Student: The target is a Cu-Zn superoxide dismutase from Psychrobacter: MKKLLTTSAILASALALSACQTTPTKGDLPAEVQPVLQAQMQTVDVSQAHLGKMYLRPIQGGVQVFGELTGLNPGSTYAIHIHENGTCANKGQDAGGHFNALNKPHGHPSSMESHAGDLPNITADANGVARMNFVRKDISVDPRVANTVHNRAFIIHAGADDYTSQPAGNSGDRMACGVIEAY
The starting design is a 67-residue minibinder: MKVTEEEWKEDIKEEVEQMDLPDAEEVIKKAKEEYEKAKEKGKKYFEVEVESPGPEGIEFLFLIEEN

In silico complex, binder last:
Amino acid sequence: MKKLLTTSAILASALALSACQTTPTKGDLPAEVQPVLQAQMQTVDVSQAHLGKMYLRPIQGGVQVFGELTGLNPGSTYAIHIHENGTCANKGQDAGGHFNALNKPHGHPSSMESHAGDLPNITADANGVARMNFVRKDISVDPRVANTVHNRAFIIHAGADDYTSQPAGNSGDRMACGVIEAY
Amino acid sequence: MKVTEEEWKEDIKEEVEQMDLPDAEEVIKKAKEEYEKAKEKGKKYFEVEVESPGPEGIEFLFLIEEN
């Protein structure tokens, strides 16, 4: 009668141990620094080449915007922004303009006169890799508030942001896009 | 997204210069201290907080690549 009970106990123990493991992925994040939102970045052309991920993590005093992108032209500088609408349709055109919860002009992201979606340029290294590590104090990851970046989109432009030209820093064509969604 | 010491030093330099922030050498010095503490504890990451005079903050998060 008790021979069937021993099999169930062994399986439960094995499953519990397996459930405690995290499977590493490319660009692993430690459990202590888990983001709340992410975006998978893809080119807007027919290839939809995967460039990597952007992450958003709330911290005291703001939201950390960070990530690593690959497959960029070595030594090139690109604009990247958060755009209003969480869609990449029409080669990213349907994402609309820069996210602008506070009705500000385009500007350098360190300026009080910048869009909430304005971010620093990224520059690809000799291996075609670019990284971001920036904090915006005027955005939120909470979908219930007006300044949320949830369900908006990152857009990478073919050119660099000049930080002054209206409305988008003369950044050129949209090159890559990723919808901001739950992590 | 793991970075070597040379890579996170370069990343800090680029960001500090682009954002018109305090001397990159001071930030790198603080980052080196945090990096060494993290390595001593066997941590896979470290953070560097830098005071900003503007509406934005700087907090670097680096994942450590073993050499």
Where do they meet?

Tutor: Mainly on the target's strands and neighboring loops. The binder's second strand lies against target F66, N133 and F134, its first strand reaches V33 and R57, and its first helix meets R131 and N121. All structures and binding changes here are computed predictions, not observations.

Student: What does the binder mutation E47H do?

Tutor: It is predicted to be harmful. Binder E47, on the first strand, forms a salt bridge with target R57. Histidine is mostly neutral and probably cannot replace that attraction, though this design's placement is too uncertain to describe new contacts.

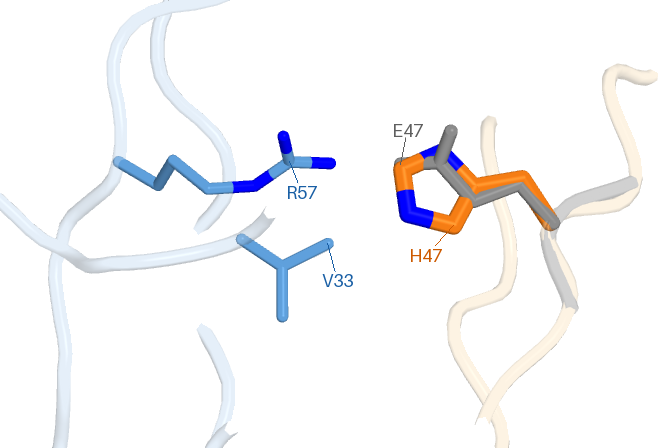
E47H overlaid on the parent's pose near target V33 and R57, with the old side chain gray, the new one orange and target residues blue. Here and below, any dashes link polar atoms that lie close in one sampled model; the discussion ignores those that don't recur across predictions.

Student: And E47L?

Tutor: It ranks lower too, so E47 stays. Again there is no reliable pose. Both replacements remove the negative charge facing target R57, which suggests that the charge matters.

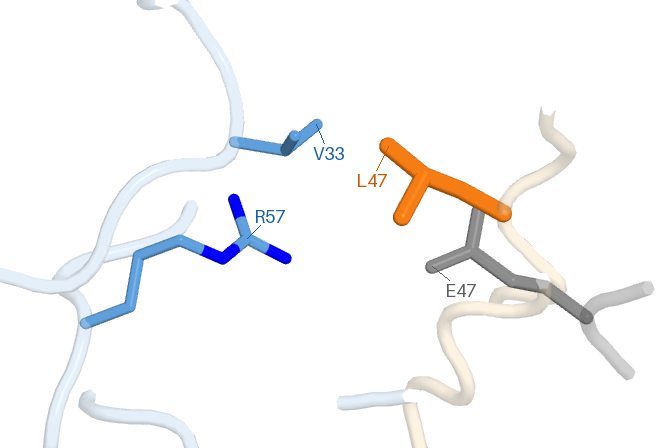
E47L beside target V33 and R57.

Student: What about E56N, on the second strand?

Tutor: That is predicted to be helpful, and the design becomes the parent sequence. The glutamate rests against target S110 and F134, with a backbone hydrogen bond to K137. Asparagine keeps F134, adds R136 and hydrogen-bonds to the backbones of P109 and K137. Its shorter amide, able to donate hydrogen bonds, may suit these loops better. Binder E15 also gains contact with target M132 and N133.

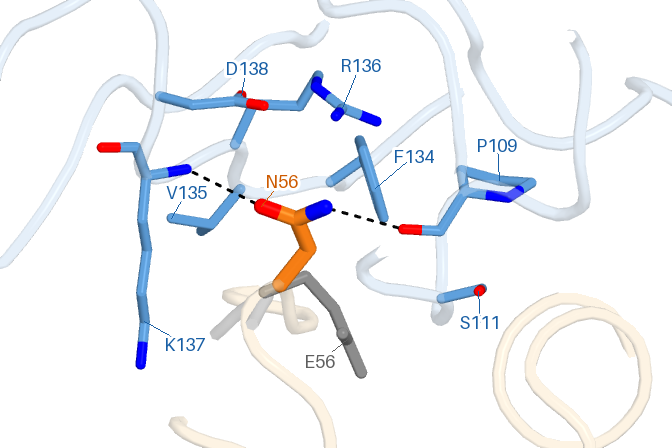
E56N among target P109, F134, R136 and K137.

Student: How does D11Q fare?

Tutor: It ranks higher and is carried forward. On the binder's helix, D11 forms a salt bridge with target R131, whereas glutamine lies against that arginine and hydrogen-bonds to its backbone. The extra reach may outweigh the lost charge pair. Binder E7 also no longer sits near the like-charged target D125.

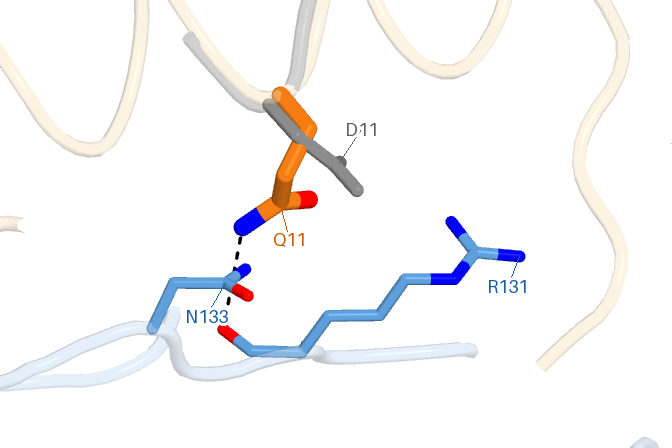
D11Q beside target R131 and N133.

Student: What happens with N56G?

Tutor: It is predicted to be very damaging, so N56 stays. Glycine makes a backbone hydrogen bond with target P109 but gives up asparagine's packing against S110, F134 and R136. Neighboring binder residues gain backbone bonds, yet these apparently cannot offset the missing side chain and a more flexible strand.

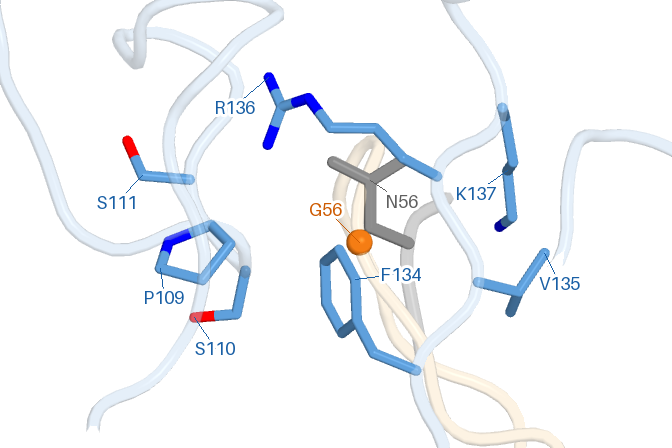
N56G near target P109, S110, F134 and R136.

Student: And I58L, further along that strand?

Tutor: This mutation is predicted to be advantageous and joins the parent sequence. Isoleucine touches target N133, while leucine meets F134. Branching farther from the backbone may let an equally hydrophobic side chain fit against the aromatic ring.

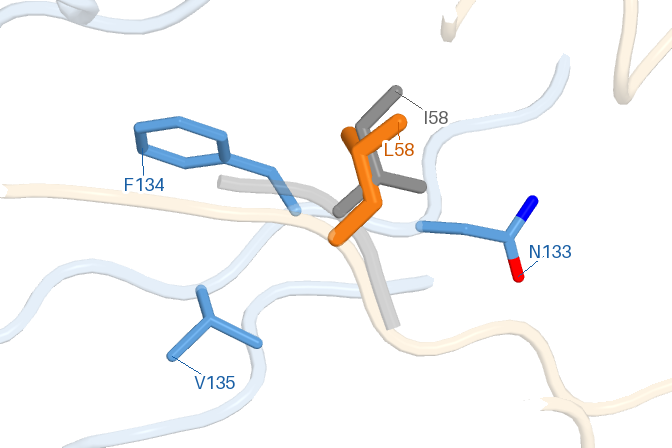
I58L beside target N133, F134 and V135.

Student: What does Q18A/N56W do?

Tutor: The pair ranks far lower and is dropped. Binder Q18, on the helix, hydrogen-bonds with target H108, N121 and Y163, while alanine only grazes H108. Tryptophan lies against target P109, S110 and F134 and bonds to the S110 backbone, but loses asparagine's bonds to P109 and K137. Lost helix contacts, added bulk or both could be responsible.

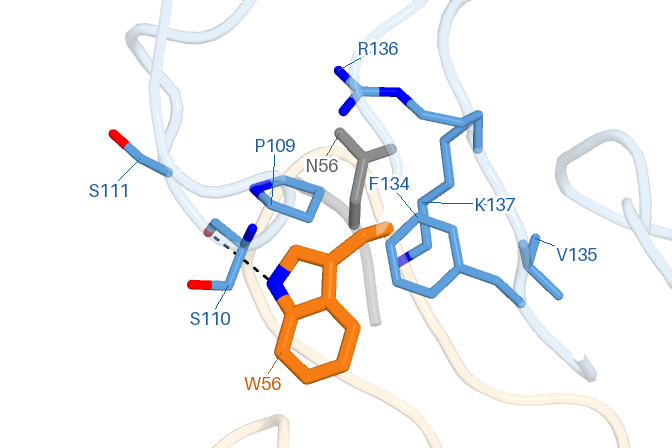
N56W near target P109, S110, F134 and K137.

Student: How about P53E?

Tutor: It is predicted to be harmless but brings no gain, so the parent sequence stands. Neither residue at this binder loop position keeps a lasting contact with the target. Binder G54 gains a backbone hydrogen bond to target K137, without evident benefit.

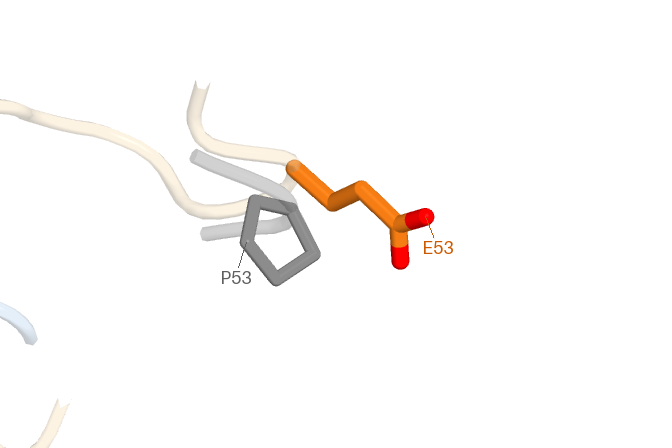
P53E, with no target residue close enough to be drawn.

Student: And E17K/N56A?

Tutor: This design ranks higher and becomes the parent sequence. Binder position 17, on the helix, has no persistent target contact before or after. Alanine 56 loses asparagine's side-chain hydrogen bonds but nestles against target P109 and F134, bonding to K137 through its backbone. Elsewhere, binder E14 meets target T123, and binder M19 meets target P120. A methyl group may supply packing that glycine lacks, but the charge reversal could also contribute, so neither mutation gets sole credit.

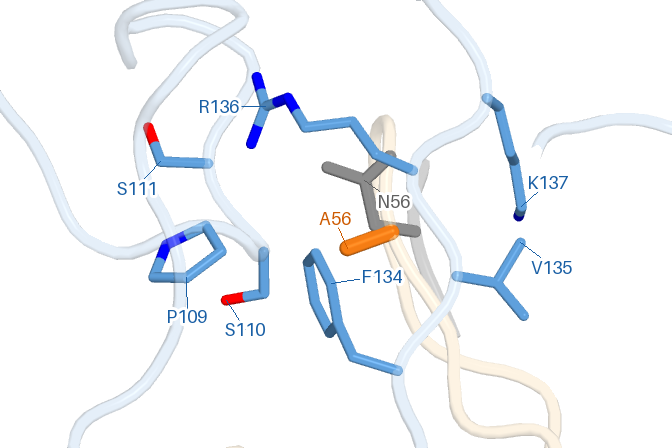
N56A near target P109, F134 and K137.

Student: What does V3I change?

Tutor: It ranks about the same, and V3 stays. In this loop near the binder's N-terminus, both side chains lean on target R131, and the extra carbon finds no new partner.

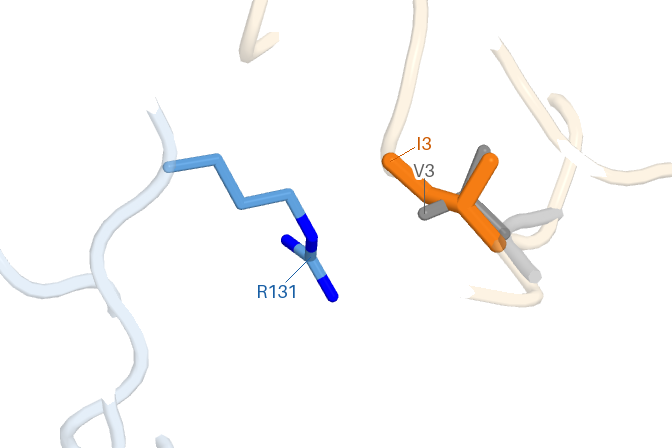
V3I beside target R131.

Student: What about P53E in the current parent sequence?

Tutor: It is predicted to be tolerated, ranking about level, and is not kept. Proline brushes target S110, and glutamate brushes S110 and K137 without forming a salt bridge. The position seems too peripheral to matter much.

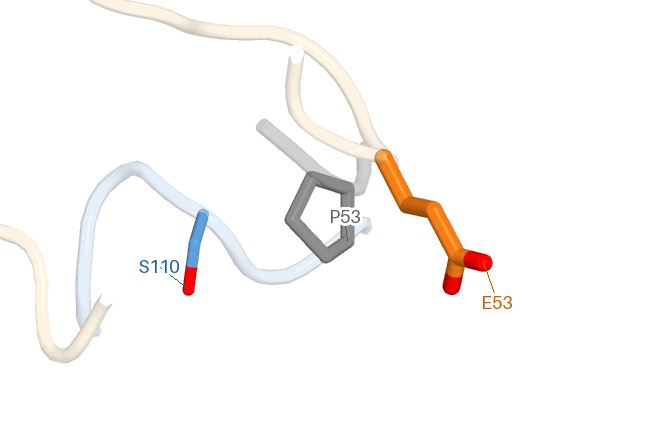
P53E beside target S110.

Student: How does E59N do?

Tutor: It is predicted to be harmful, so E59 remains. This second-strand glutamate lies against target I59 and Q64, with backbone hydrogen bonds to Q64 and N133. Asparagine keeps those partners and adds a side-chain bond to Q64, but the binder shifts. The contacts alone do not explain the decline.

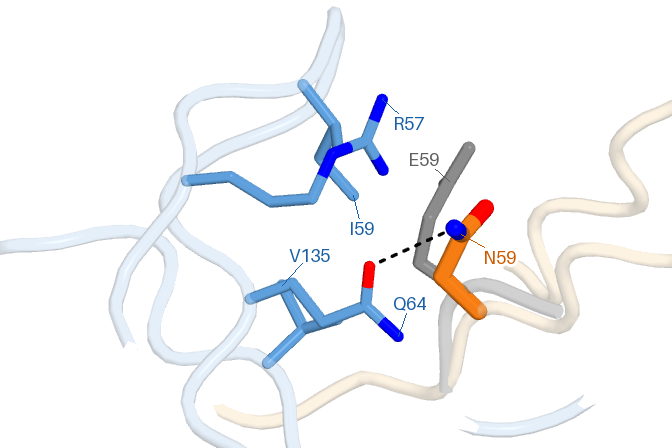
E59N near target R57, I59 and Q64, with the parent binder overlaid on the new pose.

Student: And L61P?

Tutor: That ranks far lower and is set aside. Binder L61 packs against target V33 and F66, and its backbone hydrogen-bonds to N133. The proline design cannot be placed with confidence. Proline lacks both leucine's reach and a backbone NH, so it plausibly disrupts the packing and the strand together.

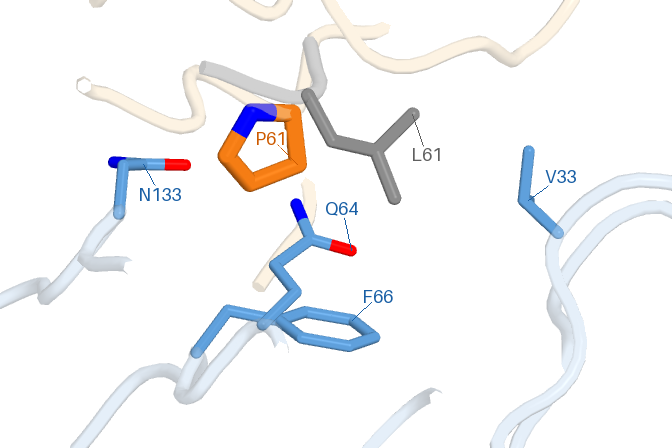
L61P overlaid on the parent's pose near target V33, F66 and N133.

Student: What about its neighbor, F60N?

Tutor: It is predicted to be severely damaging, and F60 stays. Both residues touch target N133, but binder E15 loses its contacts with target M132 and N133. The ring may help hold the binder's helix in position against its strand, a job a small polar residue would do poorly.

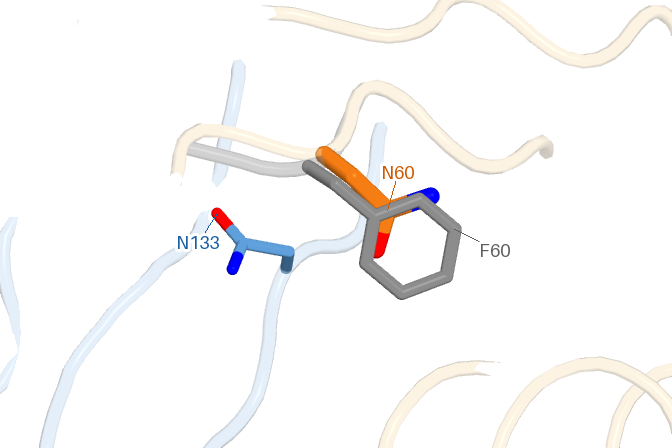
F60N beside target N133.

Student: What happens with L58Y?

Tutor: It ranks much lower, so leucine is retained. Tyrosine still meets target F134, but the binder moves. Despite some new contacts, binder M1 loses target F66, while binder V3 loses its packing and Q11 its hydrogen bond with target R131. The larger side chain may fit only by displacing the rest of the interface.

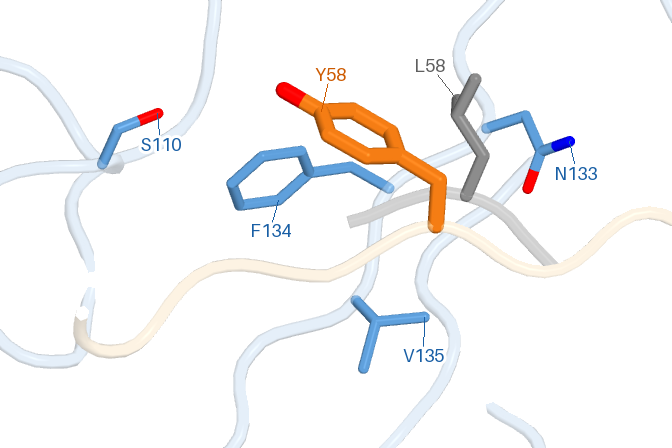
L58Y near target S110, N133 and F134, with the parent binder overlaid on the new pose.

Student: Which design is best overall?

Tutor: D11Q/E17K/E56A/I58L, which ranks far higher than the start and has a confidently predicted interface: MKVTEEEWKEQIKEEVKQMDLPDAEEVIKKAKEEYEKAKEKGKKYFEVEVESPGPAGLEFLFLIEEN

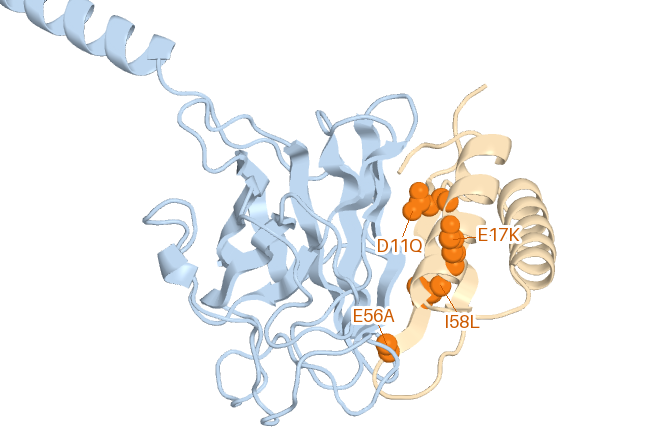
The final complex, with the target pale blue, the binder pale orange and the side chains of D11Q/E17K/E56A/I58L as orange spheres.

Student: So what does this target want from a binder?

Tutor: The predictions favor a binder strand that pairs its backbone with target N133 and V135. Along it, they favor leucine at 58 against target F134, glutamate at 59, phenylalanine at 60, and leucine at 61 against target V33 and F66. Position 56 appears to suit a compact side chain: asparagine, or alanine alongside K17.

Around that strand, they favor an acid at 47 facing target R57 and glutamine at 11 reaching target R131. Binder Q18 supplies polar contacts, though its contribution is not isolated, while positions 3 and 53 tolerate the mutations tried. The predictions argue against removing the charge at 47, combining Q18A with N56W, and placing glycine at 56, tyrosine at 58, asparagine at 59 or 60, or proline at 61.